Student: The target is a CesD/SycD/LcrH family type III secretion system chaperone from Pandoraea, and the binder is an antibody Fv.

Target sequence: MIPSAAVDVARQQKGIEMRPEAPHSDPEDRAAFLHACARYDAGDHESAVTHLTALLRKRPLHLGALKLLGYALYEREAYALAASPLITAAMLDSEDPEPAYVAACCLIKTQDVELARSVLQAVAEISRRIPLHAEFGLRARQLLATL

Starting design: VH: QVQLQQSGADLVRPGASVKLSCTASGFRFFDNSIHWVKQRPEQGLEWIGRIKIRQKTTKYAPKFQDKATLTADTSSNTAYLQLSSLTSEDTAVYYCGRLWIMTSWGQGTTLTVSS VL: DIVMTQSQKLMSTSVGDRVSITCKASQIINNFLAWYQQKPGQSPKPLIYLTSFRFTGVPDRFTGSGSGTDFTLTINNVQSDDLADYFCLQLNSMPYTFGAGTKLELK

Folding the sequences together gives this model.
């Protein structure tokens, strides 16, 4: 079972990067991502998933959309579906431990414990390098101890 | 809850510089942009610029490019607006806001430039 | 720079009325238009984003419409709490630019 405190940390993240990776992105893509962020912040995770899925079909490596889709699917308890966009985001952004941490929570929920352990070790490594993320490092080590 | 807490009112002399602060809580500061806006009663609201916290990159409106400098300190979750060579035209209320659609605004800092 | 024009500087209304506040852009802004409410001594409060979507907690009597260069904020069933300044903001192109505002007051 995932500890409540670890799940609570994953759910407190609200500040998603608003700019796409490409500074000259299509206005429609920019609007779609903005709208998805607003729907997610309002708690309408179903609408966020719909818009983000469409955006990722056009822009498959859109980092913000991968993160937000994973978080929205996590909030909808669609854990098996959430893991893939979160792992992809973690590979694209080596300085943000959160996508990987939430992916590990998903893997625990789907009983993929050995893979979850590997992912949490990576979270601890990222968090050790970046003091701002020390809380994720602590949460990752605590969750590892329960596995 | 998202909060942007700005530094208190300041009274400064012409020709000086000032550094206004904006401290964030309730969201991931590192993954955000902080925007700054100037408000004067007769001139309305003017966008000054923004800083992307992760990249430390900035964009400025042309009229503020030689007036304003945006910086951030990730260890304190604080963004800064530095204004140089102050004149009476810099007397205003200054707001910070997160995300480029300005979803959250700080309470504002009143700056008075007076001899 | 994109100029945002709010032609109505001041509008007088009564509780229960329907009010429309207009904003015109000097060039097409692809629906990247937001509306804000500001009361004296307070920071601006977001109302509408992307022309027509309400921010969380905004009453549904506030509606936004328009496209291209012509945008409208409509307040149905005006309440005394709605007496404030209202301004638009374009987020299509930097520098981002605000309208000069429309003050809504009670008759």
């Amino acid at each position: 079972m995932i500890p409540s405190a670890a799940v609570d940390v994953a759910r407190q993240q609200k500040g998603i990067e608003m700019r796409p990776e490409a500074p000259h992105s299509d206005p429609e893509d920019r609007a779609a991502f903005l709208h998805a962020c607003a729907r997610y912040d309002a708690g309408d995770h179903e609408s966020a998933v719909t818009h983000l899925t469409a955006l990722l079909r056009k822009r498959p490596l859109h980092l913000g959309a991968l993160k937000l889709l994973g978080y929205a699917l996590y909030e909808r308890e669609a854990y098996a579906l959430a893991a893939s966009p979160l792992i992809t985001a973690a590979m694209l952004d080596s300085e943000d431990p959160e996508p990987a941490y939430v992916a590990a929570c998903c893997l625990i929920k789907t009983q993929d414990v050995e893979l979850a352990r590997s992912v949490l070790q990576a979270v601890a490594e990222i968090s050790r390098r970046i003091p701002l993320h020390a809380e994720f490092g602590l949460r990752a080590r605590q969750l590892l101890a329960t596995l | 809850q998202v909060q942007l807490q700005q530094s208190g009112a300041d009274l400064v002399r012409p020709g000086a510089s000032v550094k206004l602060s904006c401290t964030a809580s309730g969201f991931r500061f590192f993954d955000n942009s902080i925007h700054w806006v100037k408000q004067r009663p007769e001139q309305g609201l003017e966008w000054i610029g923004r800083i992307k916290i992760r990249q430390k990159t900035t964009k400025y409106a042309p009229k503020f490019q030689d007036k304003a400098t945006l910086t951030a300190d990730t260890s304190s979750n604080t963004a800064y607006l530095q204004l140089s060579s102050l004149t009476s035209e810099d007397t205003a209320v200054y707001y910070c806001g997160r995300l480029w659609i300005m979803t959250s605004w700080g309470q504002g800092t009143t700056l008075t430039v007076s001899s | 720079d994109i100029v945002m024009t709010q032609s109505q500087k001041l509008m007088s209304t009564s509780v229960g009325d329907r009010v429309s506040i207009t904003c015109k852009a000097s060039q097409i802004i692809n629906n990247f238009l937001a509306w804000y409410q500001q009361k004296p001594g307070q920071s601006p409060k977001p109302l509408i984003y992307l022309t027509s979507f309400r921010f969380t907690g905004v009453p549904d009597r506030f509606t936004g419409s328009g496209s291209g260069t012509d945008f409208t904020l409509t307040i149905n069933n005006v309440q005394s709490d709605d007496l404030a300044d209202y301004f638009c903001l374009q987020l299509n192109s930097m520098p981002y630019t605000f309208g000069a505002g429309t003050k809504l007051e009670l008759k």

With each chain numbered sequentially, how does this design sit?

Tutor: The structures are computed, and outcomes reflect predicted interface quality, not measured affinity. Heavy-chain Arg28 forms salt bridges with target Asp96 and Glu98, while heavy-chain Trp100 lies against target Met18, Arg30 and Leu34. Light-chain Phe32, Tyr49, Leu50 and Phe53 line the target's helical stretch from Pro27 to Ala38.

Student: What comes of light-chain Tyr49Val, Phe53His and Leu91Glu?

Tutor: This trial scores below the start, which remains the current lead. Originally, framework Tyr49 touches target Ala38, Phe53 in CDR-L2 meets target His35, and the Leu91 backbone in CDR-L3 hydrogen-bonds to target Arg30. The variant has no reliable pose, and no single change can be blamed.

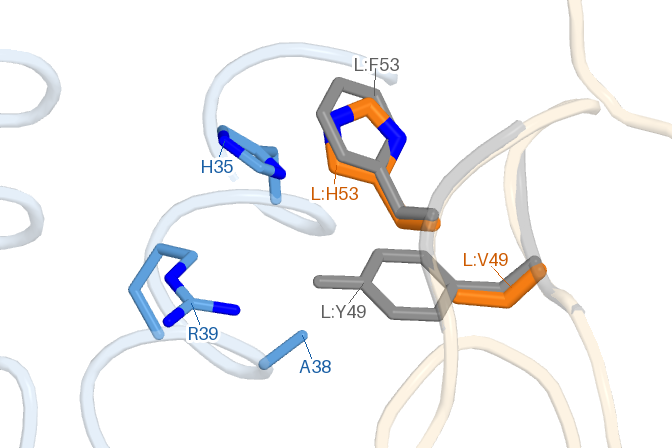
Light-chain Tyr49Val and Phe53His are overlaid on the earlier pose near target His35, Ala38 and Arg39, with old side chains gray, new ones orange and target residues blue. Here and below, any dashes link polar atoms that lie close in one sampled model; the text goes by what most predictions agree on, which may be fewer bonds.

Student: And heavy-chain Phe30Gln with light-chain Phe32Tyr?

Tutor: The pair comes out behind. In the current lead, Phe30 in CDR-H1 rests on target Leu132, and Phe32 in CDR-L1 covers target Pro27, Arg30 and Ala31. Added polarity may suit these contacts poorly, but the variant cannot be placed with confidence.

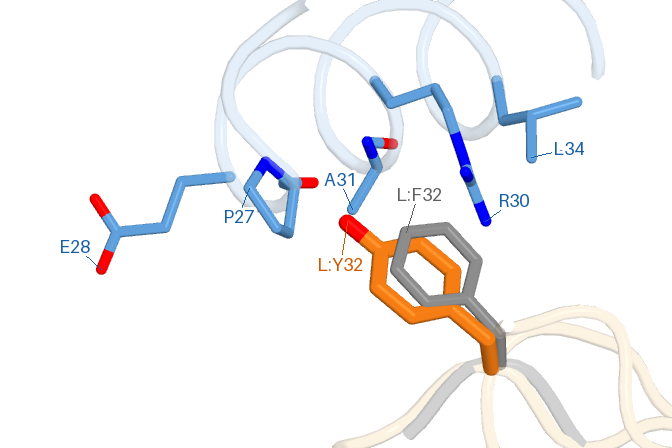
Light-chain Phe32Tyr is overlaid on the earlier pose beside target Pro27, Arg30, Ala31 and Leu34.

Student: What about heavy-chain Arg28Asn and Arg98Lys with light-chain Phe32Asp?

Tutor: That scores below the current lead, with an uncertain pose. Neutral asparagine cannot keep the salt bridges from CDR-H1 to target Asp96 and Glu98, and aspartate puts a small charged group where a ring was packing. Arg98 in CDR-H3 only grazes the target beforehand. The three effects cannot be separated.

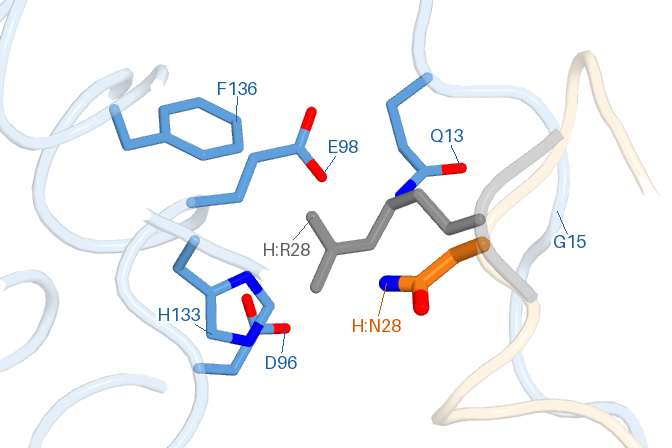
Heavy-chain Arg28Asn is laid onto the earlier pose near target Gln13, Asp96 and Glu98.

Student: How does light-chain Phe53Leu fare alone?

Tutor: It falls behind in the prediction. Phenylalanine lies against target His35, whereas the leucine variant has no dependable placement. Leucine is also hydrophobic, so a flat aromatic face may be what suits the histidine ring.

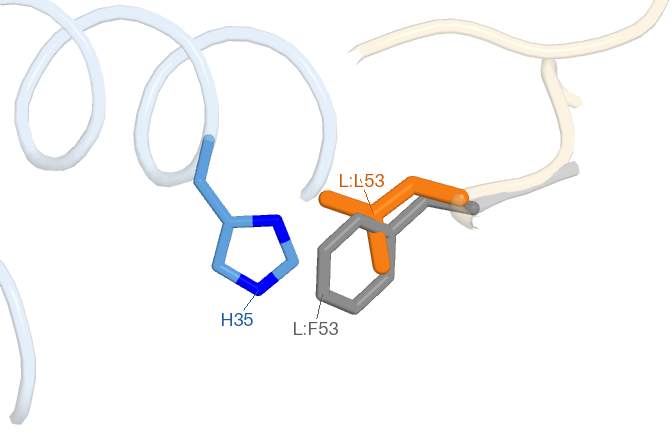
Light-chain Phe53Leu is overlaid on the earlier pose beside target His35.

Student: Suppose we combine heavy-chain Arg54Tyr and Leu99Val with light-chain Tyr49Phe?

Tutor: The combination scores below the current lead. Arg54 in CDR-H2 pairs with target Asp93 but also sits near target Lys67, so tyrosine removes both an attraction and a possible repulsion. Leu99 in CDR-H3 only brushes target Ile16, and light-chain Tyr49 touches target Ala38. Without a trustworthy new pose, the cause stays open.

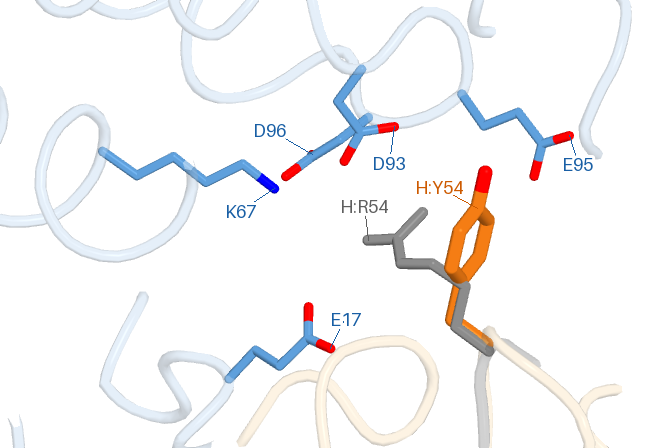
Heavy-chain Arg54Tyr is laid onto the earlier pose near target Lys67, Asp93 and Asp96.

Student: And light-chain Phe32Ile by itself?

Tutor: It comes out behind, and its pose is unresolved. Branched isoleucine keeps the hydrophobic character but probably cannot spread over target Pro27, Arg30 and Ala31 as the ring does.

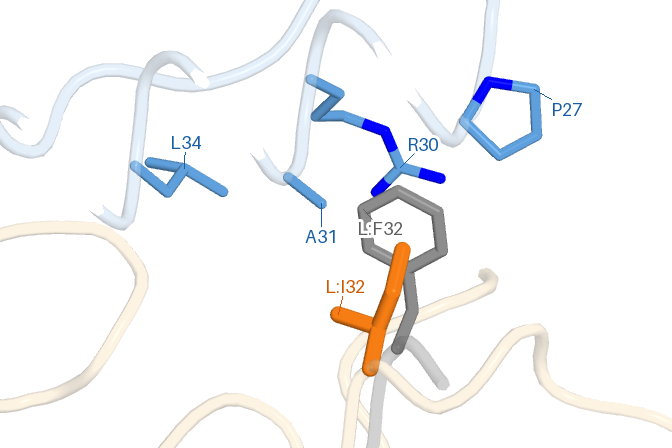
Light-chain Phe32Ile is shown with target Pro27, Arg30, Ala31 and Leu34.

Student: What happens with heavy-chain Phe30Gly and Trp100Tyr?

Tutor: This trial scores far above the start, and both changes enter the current lead. The pose shifts. Heavy-chain position 30 gives up its packing on target Leu132, and the glycine backbone hydrogen-bonds to target Glu98. Heavy-chain Tyr100 makes no consistent contact, where tryptophan met target Met18, Arg30 and Leu34.

Meanwhile, heavy-chain Phe29 settles against target Tyr71 and Tyr74, and heavy-chain Arg28 trades its salt bridges with target Asp96 and Glu98 for one with Glu75. Less bulk and a more flexible backbone may allow this reseating, though neither change can take the credit alone.

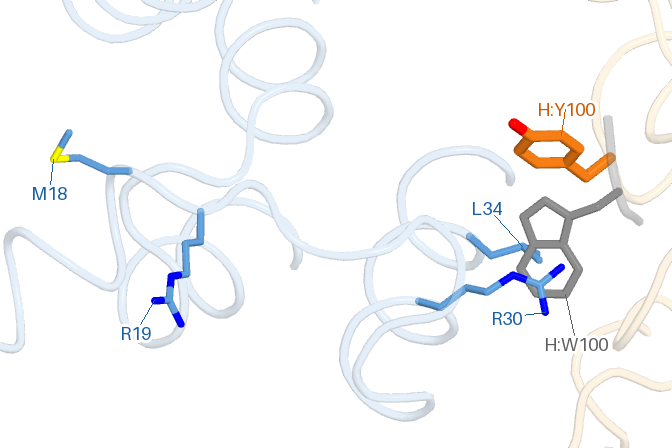
Heavy-chain Trp100Tyr is shown with target Met18, Arg19, Arg30 and Leu34.

Student: From there, what do light-chain Phe32Leu, Phe53Ala and Tyr96Val do?

Tutor: They put the design far behind the current lead, with no reliable pose. Light-chain Phe32 was covering target Pro27, Arg30, Ala31 and Leu34, and Phe53 was against target His35, while Tyr96 in CDR-L3 scarcely reached target Arg30. Removing three rings plausibly leaves too little surface against the helix.

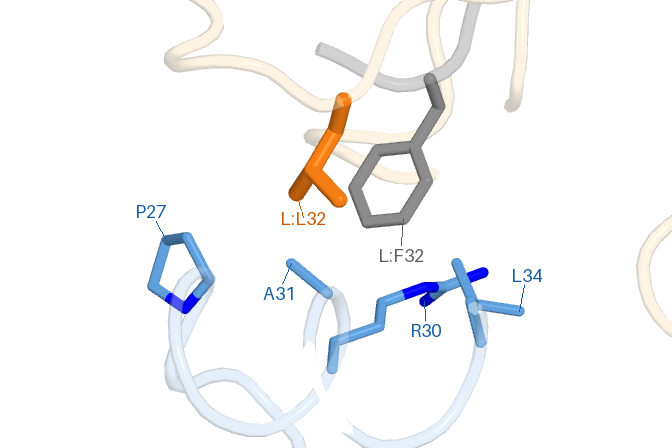
Light-chain Phe32Leu appears beside target Pro27, Arg30, Ala31 and Leu34.

Student: How about heavy-chain Phe29Val and Thr103Asn with light-chain Phe32Tyr?

Tutor: That set scores far below the current lead. Heavy-chain Phe29 nestles among target Tyr71, Tyr74, Glu98, Tyr101 and Val102, a space valine probably underfills. The other changes alter Thr103 in CDR-H3, which hydrogen-bonds to target Asp41, and add a hydroxyl to the light-chain ring on the helix. The new placement is uncertain, and any of them could contribute.

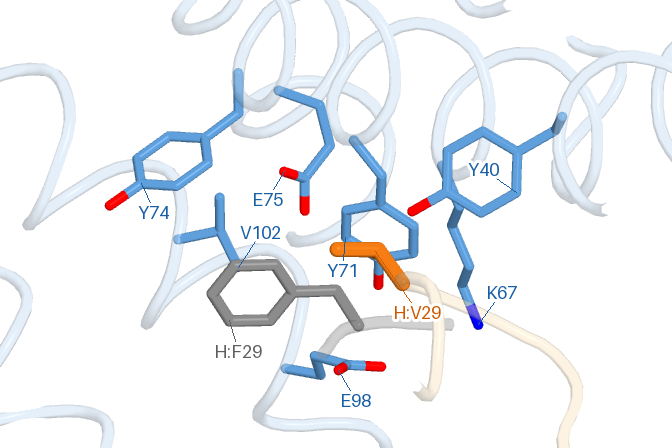
Heavy-chain Phe29Val is overlaid on the earlier pose among target Tyr71, Tyr74, Glu98 and Val102.

Student: And heavy-chain Leu99Phe with light-chain Phe32Leu?

Tutor: The pair comes out behind. Heavy-chain Phe99 reaches target Cys37 and Tyr40 as well as Asp41, which leucine already touched. Light-chain Leu32, however, keeps only target Arg30 from the ring's footprint.

Heavy-chain Phe27 and Arg28 find new contacts, but the salt bridges from heavy-chain Arg28 to target Glu75 and heavy-chain Arg98 to target Asp41 disappear, as does the backbone bond from light-chain Leu91 to target Arg30. The gains apparently do not cover the losses.

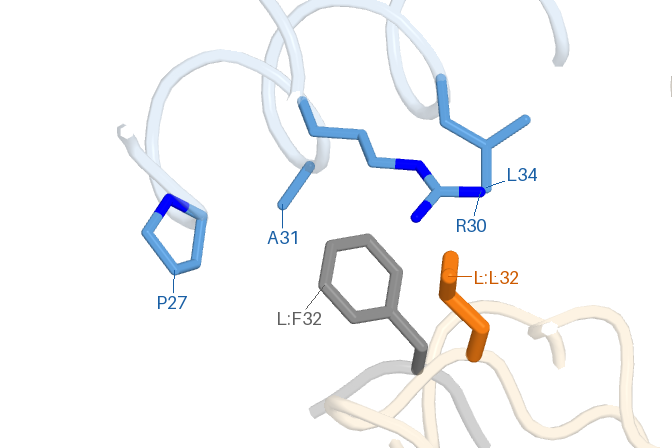
Light-chain Phe32Leu is drawn with target Pro27, Arg30, Ala31 and Leu34.

Student: What does light-chain Tyr49Phe do on its own?

Tutor: It lands far behind in the prediction. In the current lead, this tyrosine rests against target His35 and Ala38 and hydrogen-bonds to that histidine. Phenylalanine lacks only the hydroxyl, yet the variant has no convincing pose, which suggests that the hydrogen bond matters.

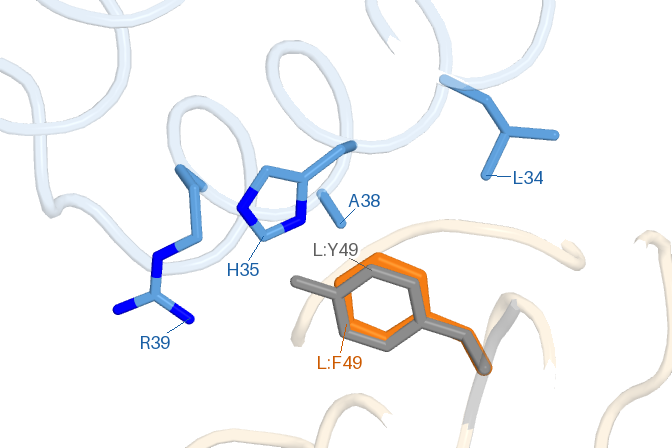
Light-chain Tyr49Phe is laid onto the earlier pose near target Leu34, His35, Ala38 and Arg39.

Student: What about heavy-chain Arg54Asn with light-chain Leu91Glu?

Tutor: Together they score far below the current lead and cannot be reliably placed. Asparagine forfeits the salt bridge that heavy-chain Arg54 now makes with target Glu98. Light-chain Leu91 bonds to target Arg30 through its backbone, which glutamate could do in principle, although the added charge might disturb the loop. Either change could be responsible.

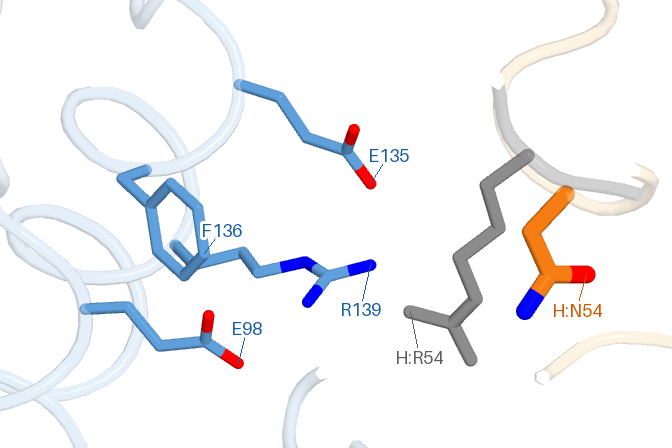
Heavy-chain Arg54Asn is shown with target Glu98, Glu135, Phe136 and Arg139.

Student: And light-chain Ser93Gln?

Tutor: It scores about level with the current lead and is not kept. Neither side chain at this CDR-L3 position holds a contact with the target, which may explain the indifference.

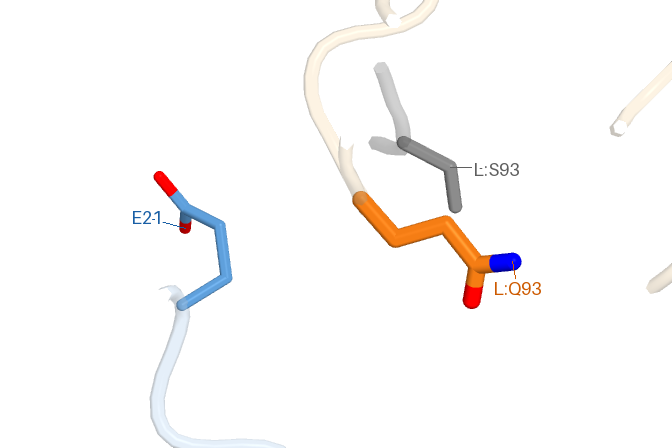
Light-chain Ser93Gln is shown with target Glu21.

Student: How does heavy-chain Phe29Tyr fare?

Tutor: It comes out ahead and joins the current lead. The ring still lies against target Tyr71, Tyr74, Glu98 and Val102, though no longer Tyr101, and the residue's backbone gains a hydrogen bond to target Tyr40. Neighboring heavy-chain Arg28 leaves target Glu75 for target Tyr40 and Asp41, bonding to the latter's backbone. The added hydroxyl has no evident bonding partner, so the benefit may come from how the loop sits.

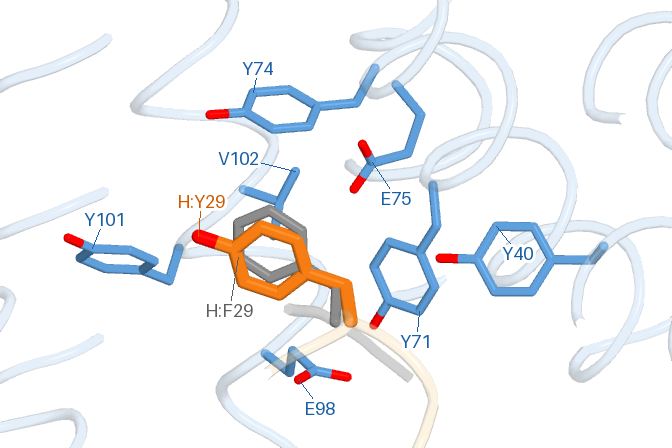
Heavy-chain Phe29Tyr appears among target Tyr40, Tyr71, Tyr74, Glu98, Tyr101 and Val102.

Student: What comes of heavy-chain Lys56Gln with light-chain Asn92Asp and Ser93Arg?

Tutor: This trial scores above the current lead, and all three changes are kept. Gln56 in CDR-H2 touches target Leu132 as lysine did, light-chain Asp92 retains the backbone bond to target Arg30, and light-chain Arg93, like serine, has no lasting contact. Heavy-chain Arg28 returns from target Tyr40 and Asp41 to its salt bridge with Glu75. A negative charge near target Arg30 could help, but the contacts at the changed positions do not explain the gain.

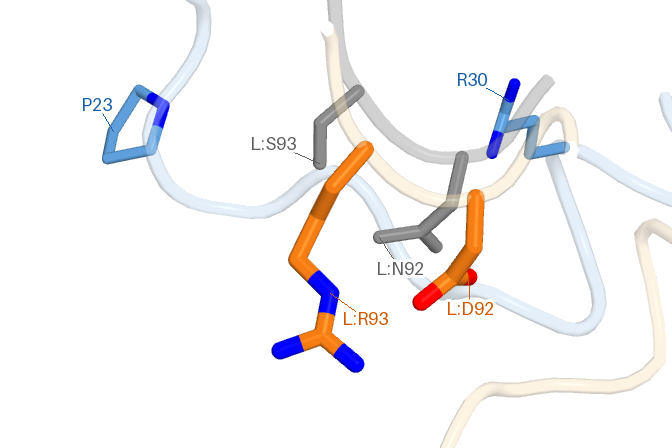
Light-chain Asn92Asp and Ser93Arg are shown with target Pro23 and Arg30.

Student: Which design is best overall?

Tutor: That one, which scores far above the start and has a confidently predicted interface. It carries heavy-chain Phe29Tyr, Phe30Gly, Lys56Gln and Trp100Tyr, plus light-chain Asn92Asp and Ser93Arg.

Final design: VH: QVQLQQSGADLVRPGASVKLSCTASGFRYGDNSIHWVKQRPEQGLEWIGRIKIRQQTTKYAPKFQDKATLTADTSSNTAYLQLSSLTSEDTAVYYCGRLYIMTSWGQGTTLTVSS VL: DIVMTQSQKLMSTSVGDRVSITCKASQIINNFLAWYQQKPGQSPKPLIYLTSFRFTGVPDRFTGSGSGTDFTLTINNVQSDDLADYFCLQLDRMPYTFGAGTKLELK

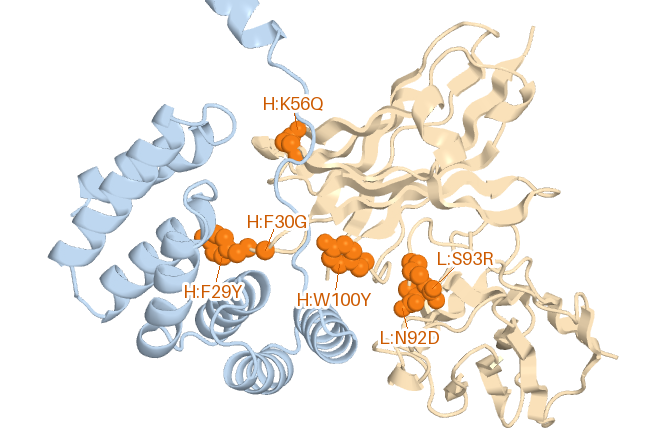
The whole final complex shows the target in pale blue, the binder in pale orange, and side chains that differ from the start as orange spheres.

Student: So what does this target want from a binder?

Tutor: On the light chain, the predictions favor aromatic rings along the target helix: Phe32 over target Pro27, Arg30, Ala31 and Leu34, with Phe53 and the hydroxyl-bearing Tyr49 at target His35. Single changes support all three.

On the heavy chain, they favor a ring at position 29, tyrosine over phenylalanine, against target Tyr71 and Tyr74, along with the smaller pair Gly30 and Tyr100, the latter finally resting on target Leu34. Heavy-chain arginines meet the acidic residues: Arg28 at target Glu75, Arg54 at target Asp96 and Glu98, and Arg98 at target Asp41, though none is tested alone.

They argue against swapping those light-chain rings for aliphatic side chains, removing the hydroxyl of light-chain Tyr49 and, less certainly, shrinking heavy-chain position 29 or neutralizing the salt-bridging arginines.